Nanobody variants against a heme NO-binding domain protein

An arginine stands out at this site, a long, charged side chain on a helix that also offers leucine, alanine and phenylalanine to a binder. The target is a heme NO-binding domain-containing protein from Pseudomonadota, and the binder is a nanobody. All structures and effects described here come from computation, not experiment.

Target sequence: MKGIIFVELLHFMDEQLGEAGTEQVIDRAALSHDAAFTGVGNYPSQDAEALVTAGSELTGIETGALCEAFGRFLLLQFEKKYPHLLRHYHCARDLLDHVGSHIHEEVKAIHPGATPPDVTTEECEDGYRVVYRSHRHFAHIACGLIQQCLAFYGEDSQVEWEPGSTPQHASFVIRSSIFEENA

Starting nanobody, numbered sequentially rather than by an antibody scheme: QVQLVESGGGMVQPGGSLRLSCAASGFTFSYYYMSWVRRAPGKGPEWVSTISFNGGSRYYADSVKGRFTISRDNAKNTLYLQMNSLKPEDTALYYCARTLLPSPYSLGNDYWGQGTQVTVSS

Predicted complex (target, then binder):
């Protein structure tokens, strides 16, 4: 995983737990290093899982809920850094379609050895579906990113996990009571 | 920068109702979950309720379910708490908070208001 994700994860924890709380998370995670992440480094995704698990143990908050909140935080950070990219799209669906079509090309241009998740979009009767597939157990982070994406475009849509979803393979149905009327 | 200003507190009899308001400024209100947290005399903070970006998801502590209703108006940058069937144990200072989680566990976060007092007494 990219080091910038770990830098943002620790920043998220500082905001949620305070600096002392973050120090306790790092100690409990028992990483093979001192959590000196750099934005340009690459680290095992297991380090992120260990940090989230430690945060869950200290707070009693479910790992899924922490991951969703982190996904929301990540999009807020991305919007702050790259507001022009988000403003090119008219709705959340247009952005999600673009990410699904181009995620591998964009990631390979920056980190040639990376294996990004497979994200696809599909039509369904009540809206659309976003399908997340990865060897990583981060579907809850993807859910949080989608939730925040909808908030950014001012959409009154709900994100629902389809039955049978797992942290490695999840389907999210996005339904809007006013989506097709909003133009 | 970030400001949260609560209002609408007061004294009521048991069984009465109050509506709290929270005026938000200095950030994009619709990008955040919002919560109500209360602190009774001599006690620590207790999470009351959380609402998602557009009000599609609403979460309540067991102690207030069925009596309290959280809502928001993103056009007015305002959070609300409708409190019905008030009990003496609802007496507390009520705070509005900007959150990422439906939990009072926002330990490094200073985005709380000054609070508004609710007193339920016979």
């Amino acid at each position: 995983m990219k080091g910038i994700i770990f830098v943002e994860l620790l920043h998220f924890m500082d905001e949620q737990l305070g600096e002392a709380g973050t120090e306790q998370v790092i100690d409990r995670a028992a990483l093979s290093h001192d959590a000196a992440f750099t934005g340009v480094g690459n680290y095992p995704s297991q380090d992120a899982e260990a940090l989230v698990t430690a945060g869950s143990e200290l707070t009693g908050i479910e790992t899924g809920a922490l991951c969703e909140a982190f996904g929301r935080f990540l999009l807020l950070q991305f919007e702050k850094k790259y507001p022009h990219l988000l403003r090119h799209y008219h709705c959340a669906r247009d952005l999600l379609d673009h990410v699904g079509s181009h995620i591998h090309e964009e990631v390979k241009a920056i980190h040639p050895g990376a294996t990004p998740p497979d994200v696809t979009t599909e039509e369904c009767e009540d809206g659309y579906r976003v399908v997340y597939r990865s060897h990583r157990h981060f579907a809850h982070i993807a859910c949080g990113l989608i939730q925040q994406c909808l908030a950014f475009y001012g959409e009154d849509s709900q994100v629902e996990w389809e039955p049978g979803s797992t942290p490695q393979h999840a389907s999210f149905v996005i339904r809007s009571s006013i989506f097709e009327e909003n133009a | 920068q970030v400001q949260l200003v609560e209002s609408g507190g007061g004294m009521v009899q048991p069984g009465g109702s109050l509506r709290l308001s929270c005026a938000a400024s200095g950030f994009t209100f619709s990008y955040y979950y919002m919560s109500w947290v209360r602190r009774a005399p001599g006690k620590g903070p207790e999470w009351v309720s959380t609402i998602s970006f557009n009000g599609g998801s609403r979460y309540y502590a067991d102690s207030v379910k069925g009596r309290f209703t959280i809502s928001r108006d993103n056009a007015k940058n305002t959070l609300y708490l409708q409190m019905n069937s008030l009990k003496p144990e609802d007496t507390a200072l009520y705070y509005c908070a900007r959150t990422l989680l439906p939990s009072p566990y926002s330990l490094g976060n200073d985005y709380w208001g000054q609070g508004t007092q609710v007193t339920v007494s016979s």

The arginine is the target's R72, met by the binder's Y33 in CDR1, F53 in CDR2 and L100 in CDR3. Every substitution is in the binder, and each mutant is compared with the parent, meaning the best design so far.

Predicted binding, given Y31→R/T99→S, drops sharply. In the parent, Y31 lies against target L76, A151 and F152 and makes a backbone hydrogen bond with Q148, while the binder's T99 has no steady partner. The mutant cannot be placed reliably. Losing the ring is the likelier cause, though the substitutions are not tested separately.

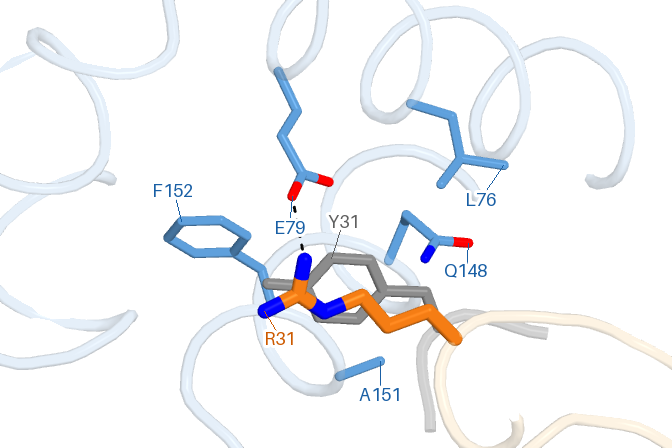
Y31→R, with the old side chain gray, the new one orange, and target L76, E79, Q148, A151 and F152 blue. Throughout, dashed lines are the polar contacts of just the one model drawn; some don't hold up in repeat predictions, and the text doesn't count them.

Modelled affinity after L100→G is greatly reduced. The leucine sits among target F12, F73 and L76 and has a backbone hydrogen bond with R72. Glycine probably leaves that hydrophobic patch uncovered and loosens the loop, and no dependable complex emerges.

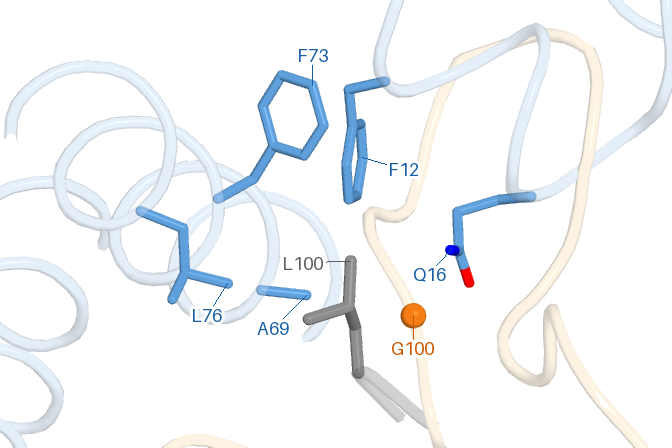
L100→G laid onto the parent's pose, with target F12, F73 and L76.

With S103→L, the binder may well bind far less avidly. This CDR3 serine only grazes target I61. A leucine beside an isoleucine sounds favorable, yet the binding mode becomes uncertain, and so light a contact does not explain why.

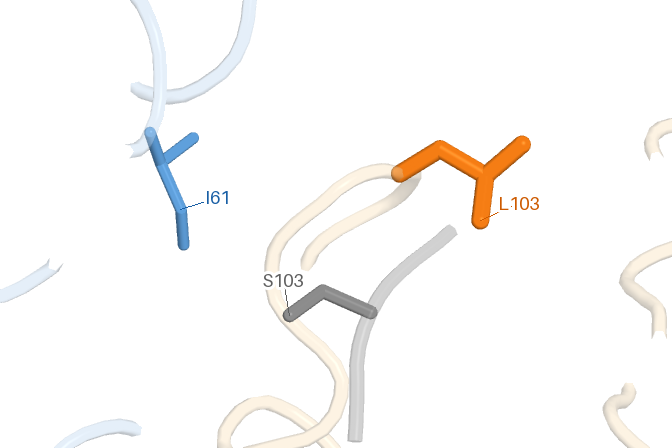
S103→L laid onto the parent's pose, beside target I61.

Given Y31→N, computed binding falls steeply, and the nanobody has no clear position on the target. This time the tyrosine is replaced alone. A short, polar amide presumably cannot cover target L76, A151 and F152 as the ring does, which also fits the result with arginine.

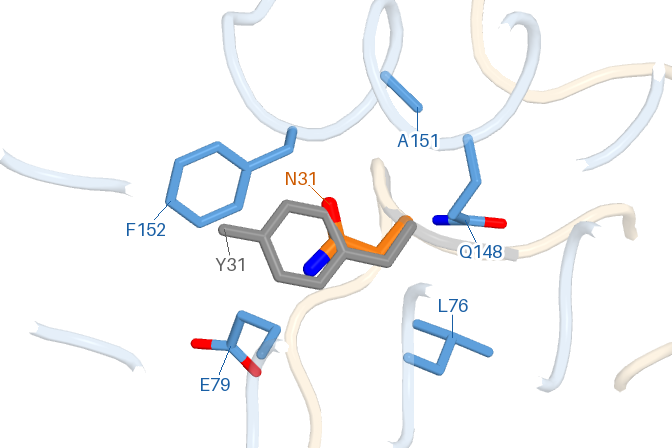
Y31→N laid onto the parent's pose, with target L76, Q148, A151 and F152.

Expected affinity after G56→A/S103→V is much lower. In the parent, G56 of CDR2 brushes target Q158, as S103 does target I61. Both substitutions add nonpolar bulk that might disturb the loops, but with no trustworthy model of the complex, neither can be singled out.

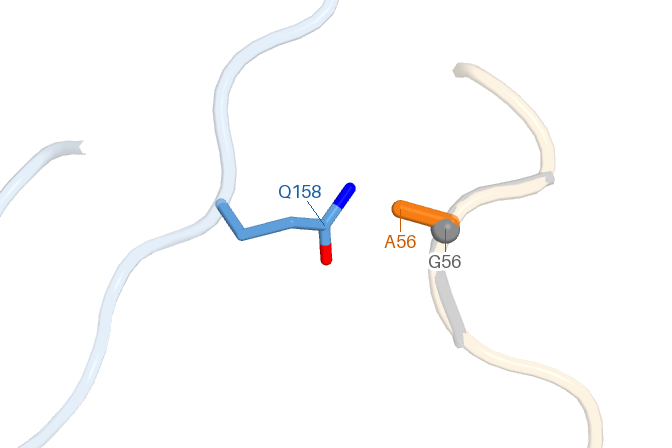
G56→A laid onto the parent's pose, beside target Q158.

With Y32→M/L101→I, the binder is predicted to hold the target far more weakly. Y32 rests on target L76, and L101 on target L66 and A69. Both replacements are hydrophobic, yet the mutant finds no settled orientation, suggesting that shape matters at one or both positions.

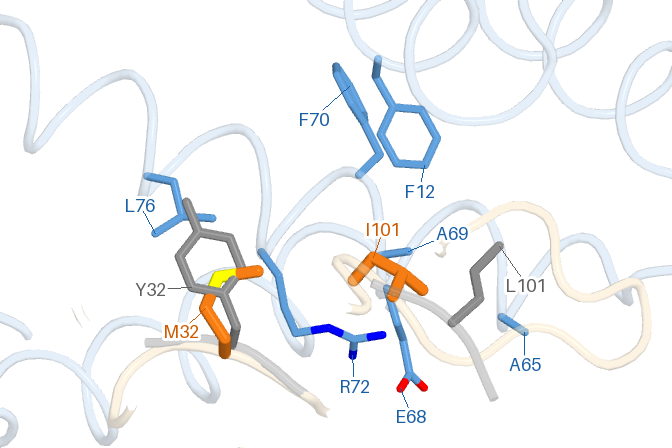
Y32→M/L101→I laid onto the parent's pose, with target A69, R72 and L76.

Modelled binding, given G108→T, drops a long way. This CDR3 glycine skims the target from D14 to G18, where a helix ends. A branched side chain may crowd that approach or resist a bend that glycine allows, although the mutant's placement is too uncertain to tell.

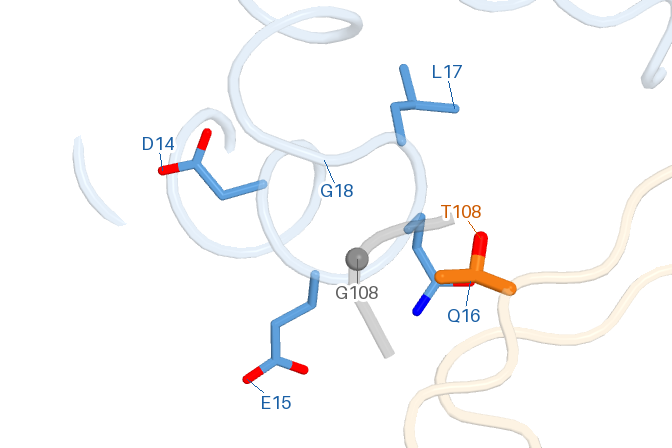
G108→T laid onto the parent's pose, with target D14 through G18.

Predicted affinity after Y33→I/L101→F is severely reduced, with no reliable bound arrangement. The parent's Y33 lies against target R72, and aromatic rings generally pair well with arginine. Isoleucine gives up that ring, while phenylalanine may be too large beside target L66 and A69. Either could be responsible.

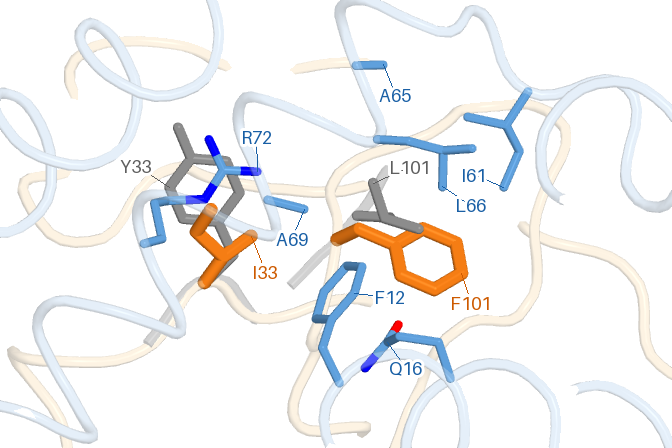
Y33→I/L101→F laid onto the parent's pose, with target L66, A69 and R72.

With L101→Y alone, the binder is expected to bind much less avidly. The leucine's fit against target L66 and A69 gives way to an ill-defined complex. Together with the isoleucine and phenylalanine mutants, this suggests a space suited to leucine's size and branching.

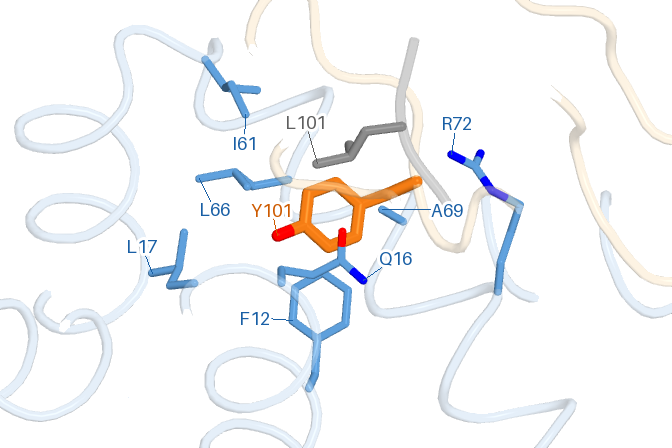
L101→Y laid onto the parent's pose, with target Q16, I61, L66 and A69.

Given Y32→A/F53→T, computed binding falls heavily. The pair removes the tyrosine ring from target L76 and the phenylalanine ring from target R72, Q147, Q148 and A151. The mutant has no convincing placement, and this comparison cannot apportion the loss. The starting design is still the parent.

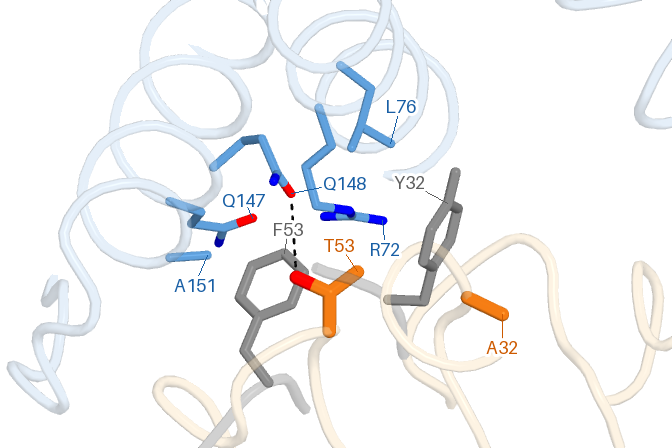
Y32→A/F53→T with target R72, L76, Q147, Q148 and A151.

Predicted affinity after S30→R is improved. The CDR1 serine hardly reaches target A151, whereas arginine hydrogen-bonds to the backbone of both A151 and F152. These lie near the end of a helix, where free carbonyls would plausibly welcome a long, positively charged donor. This mutant becomes the parent.

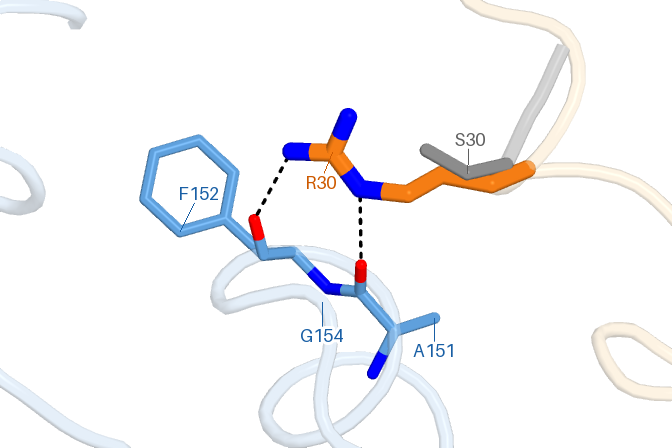
S30→R with target A151, F152 and G154.

With T99→L/S103→N, modelled binding is far weaker. In the current parent, T99 hydrogen-bonds to target Q16, and S103 remains at the edge of target I61. Leucine cannot make that side-chain bond, and asparagine is another enlargement of the serine. Either may account for the poorly defined complex, and neither is kept.

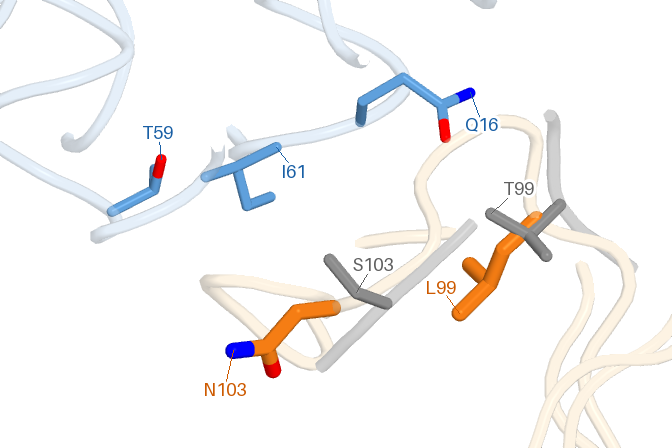
T99→L/S103→N with target Q16, T59 and I61.

Computed binding, given L107→G, rises. The CDR3 leucine has no consistent contact, while the glycine lightly meets target L17 and G18, and the binder's Y105 gains contact with target L58. Removing an idle side chain may let the loop settle closer. The substitution is carried forward with R30.

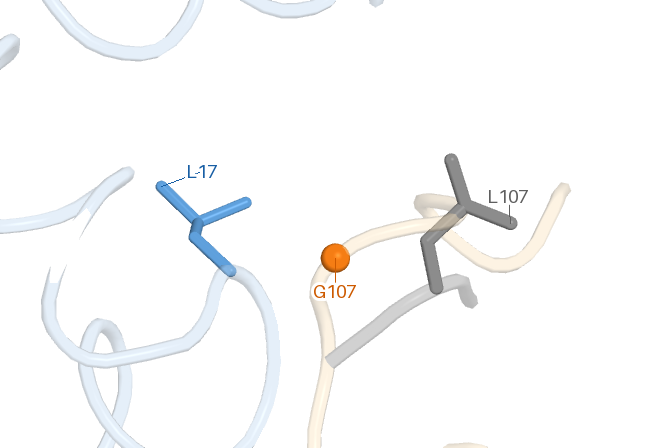
L107→G beside target L17.

Expected affinity after F53→T/N109→G is higher. Of the phenylalanine's partners, threonine retains only target A151. Glycine keeps the backbone-to-backbone hydrogen bond with target E15, but loses the asparagine's packing there and its bond to the backbone of target D14. Meanwhile, the binder's L100 gains packing against target Q16.

The thinner contacts do not readily explain the gain, though CDR3 may sit better, and neither substitution can take the credit alone. That T53 is acceptable here hints that Y32→A drove the earlier loss, albeit in a different parent. Both new substitutions are retained.

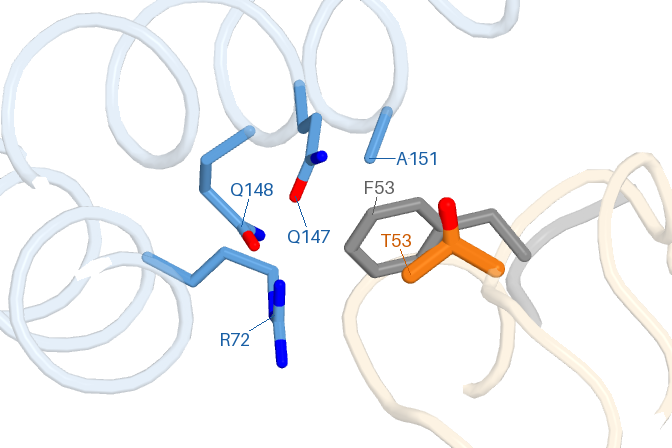
F53→T with target R72, Q147, Q148 and A151.

With Y105→W, the binder is predicted to bind about as before. Tryptophan covers the same target residues as tyrosine, namely L17, L58 and T59, so the larger ring appears to add nothing useful. The parent keeps Y105.

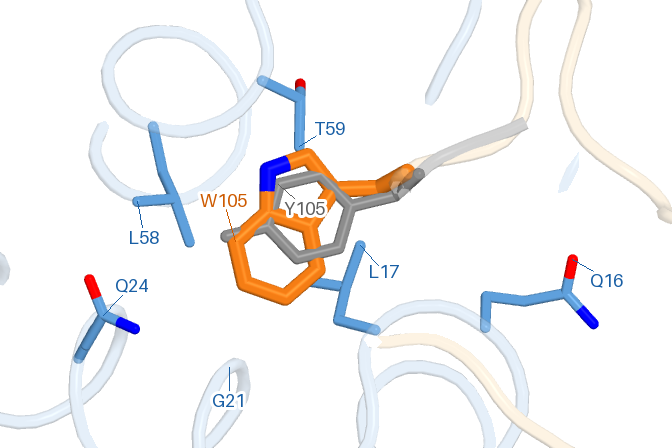
Y105→W with target L17, L58 and T59.

Modelled binding, given G109→S, stays roughly level. The glycine's backbone hydrogen bond with target E15 gives way to glancing contact with E15 and Q16, which suggests that the bond contributes little. The parent is unchanged.

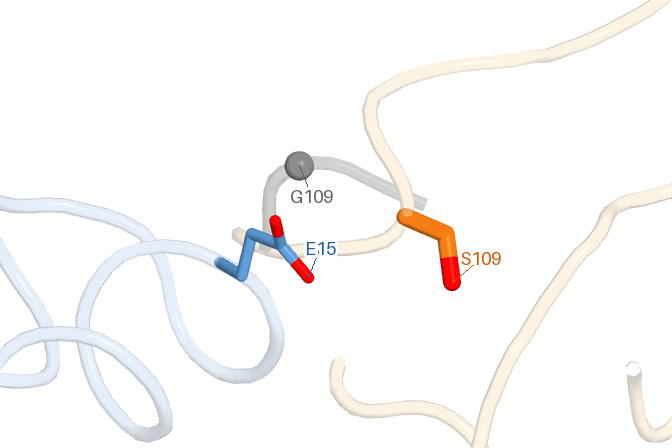
G109→S beside target E15.

The best design overall is therefore S30→R/F53→T/L107→G/N109→G. Its interface is modelled with confidence, and its predicted binding is far better than that of the start.

Final sequence: QVQLVESGGGMVQPGGSLRLSCAASGFTFRYYYMSWVRRAPGKGPEWVSTISTNGGSRYYADSVKGRFTISRDNAKNTLYLQMNSLKPEDTALYYCARTLLPSPYSGGGDYWGQGTQVTVSS

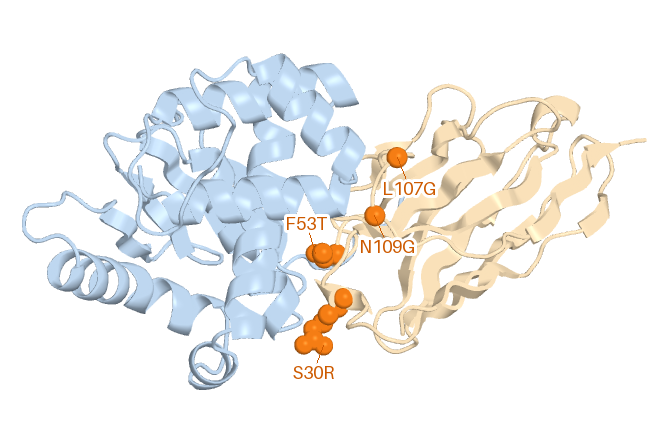
The whole final complex, with the target pale blue, the binder pale orange and the side chains that differ from the start as orange spheres.

The predictions favor a binder that covers the target's helical surface with aromatic rings from CDR1 and leucines from CDR3. The clearest cases are Y31 against target L76, A151 and F152, L100 against target Q16, F73 and L76, and L101, which ends up against target Q16 and I61. Y32 on target L76 and Y33, which lies against and hydrogen-bonds to target R72, also look worth keeping, although each is changed only in a pair. At binder position 105, either tyrosine or tryptophan serves.

Around this core, the predictions favor polar side chains that find hydrogen bonds: R30 to the target backbone at A151 and F152, and probably T99 to target Q16. The binder's N54 bonds to the target backbone at E155 and S157 but is untested. Elsewhere in the binder, small residues fare best, with glycine at 107 and 108, glycine or serine at 109, and serine at 103, while threonine suffices at 53. The changes to avoid are removing the ring at 31, stripping the side chain from 100, putting an aromatic at 101, and adding bulk at 103 or 108, however slight their contacts appear.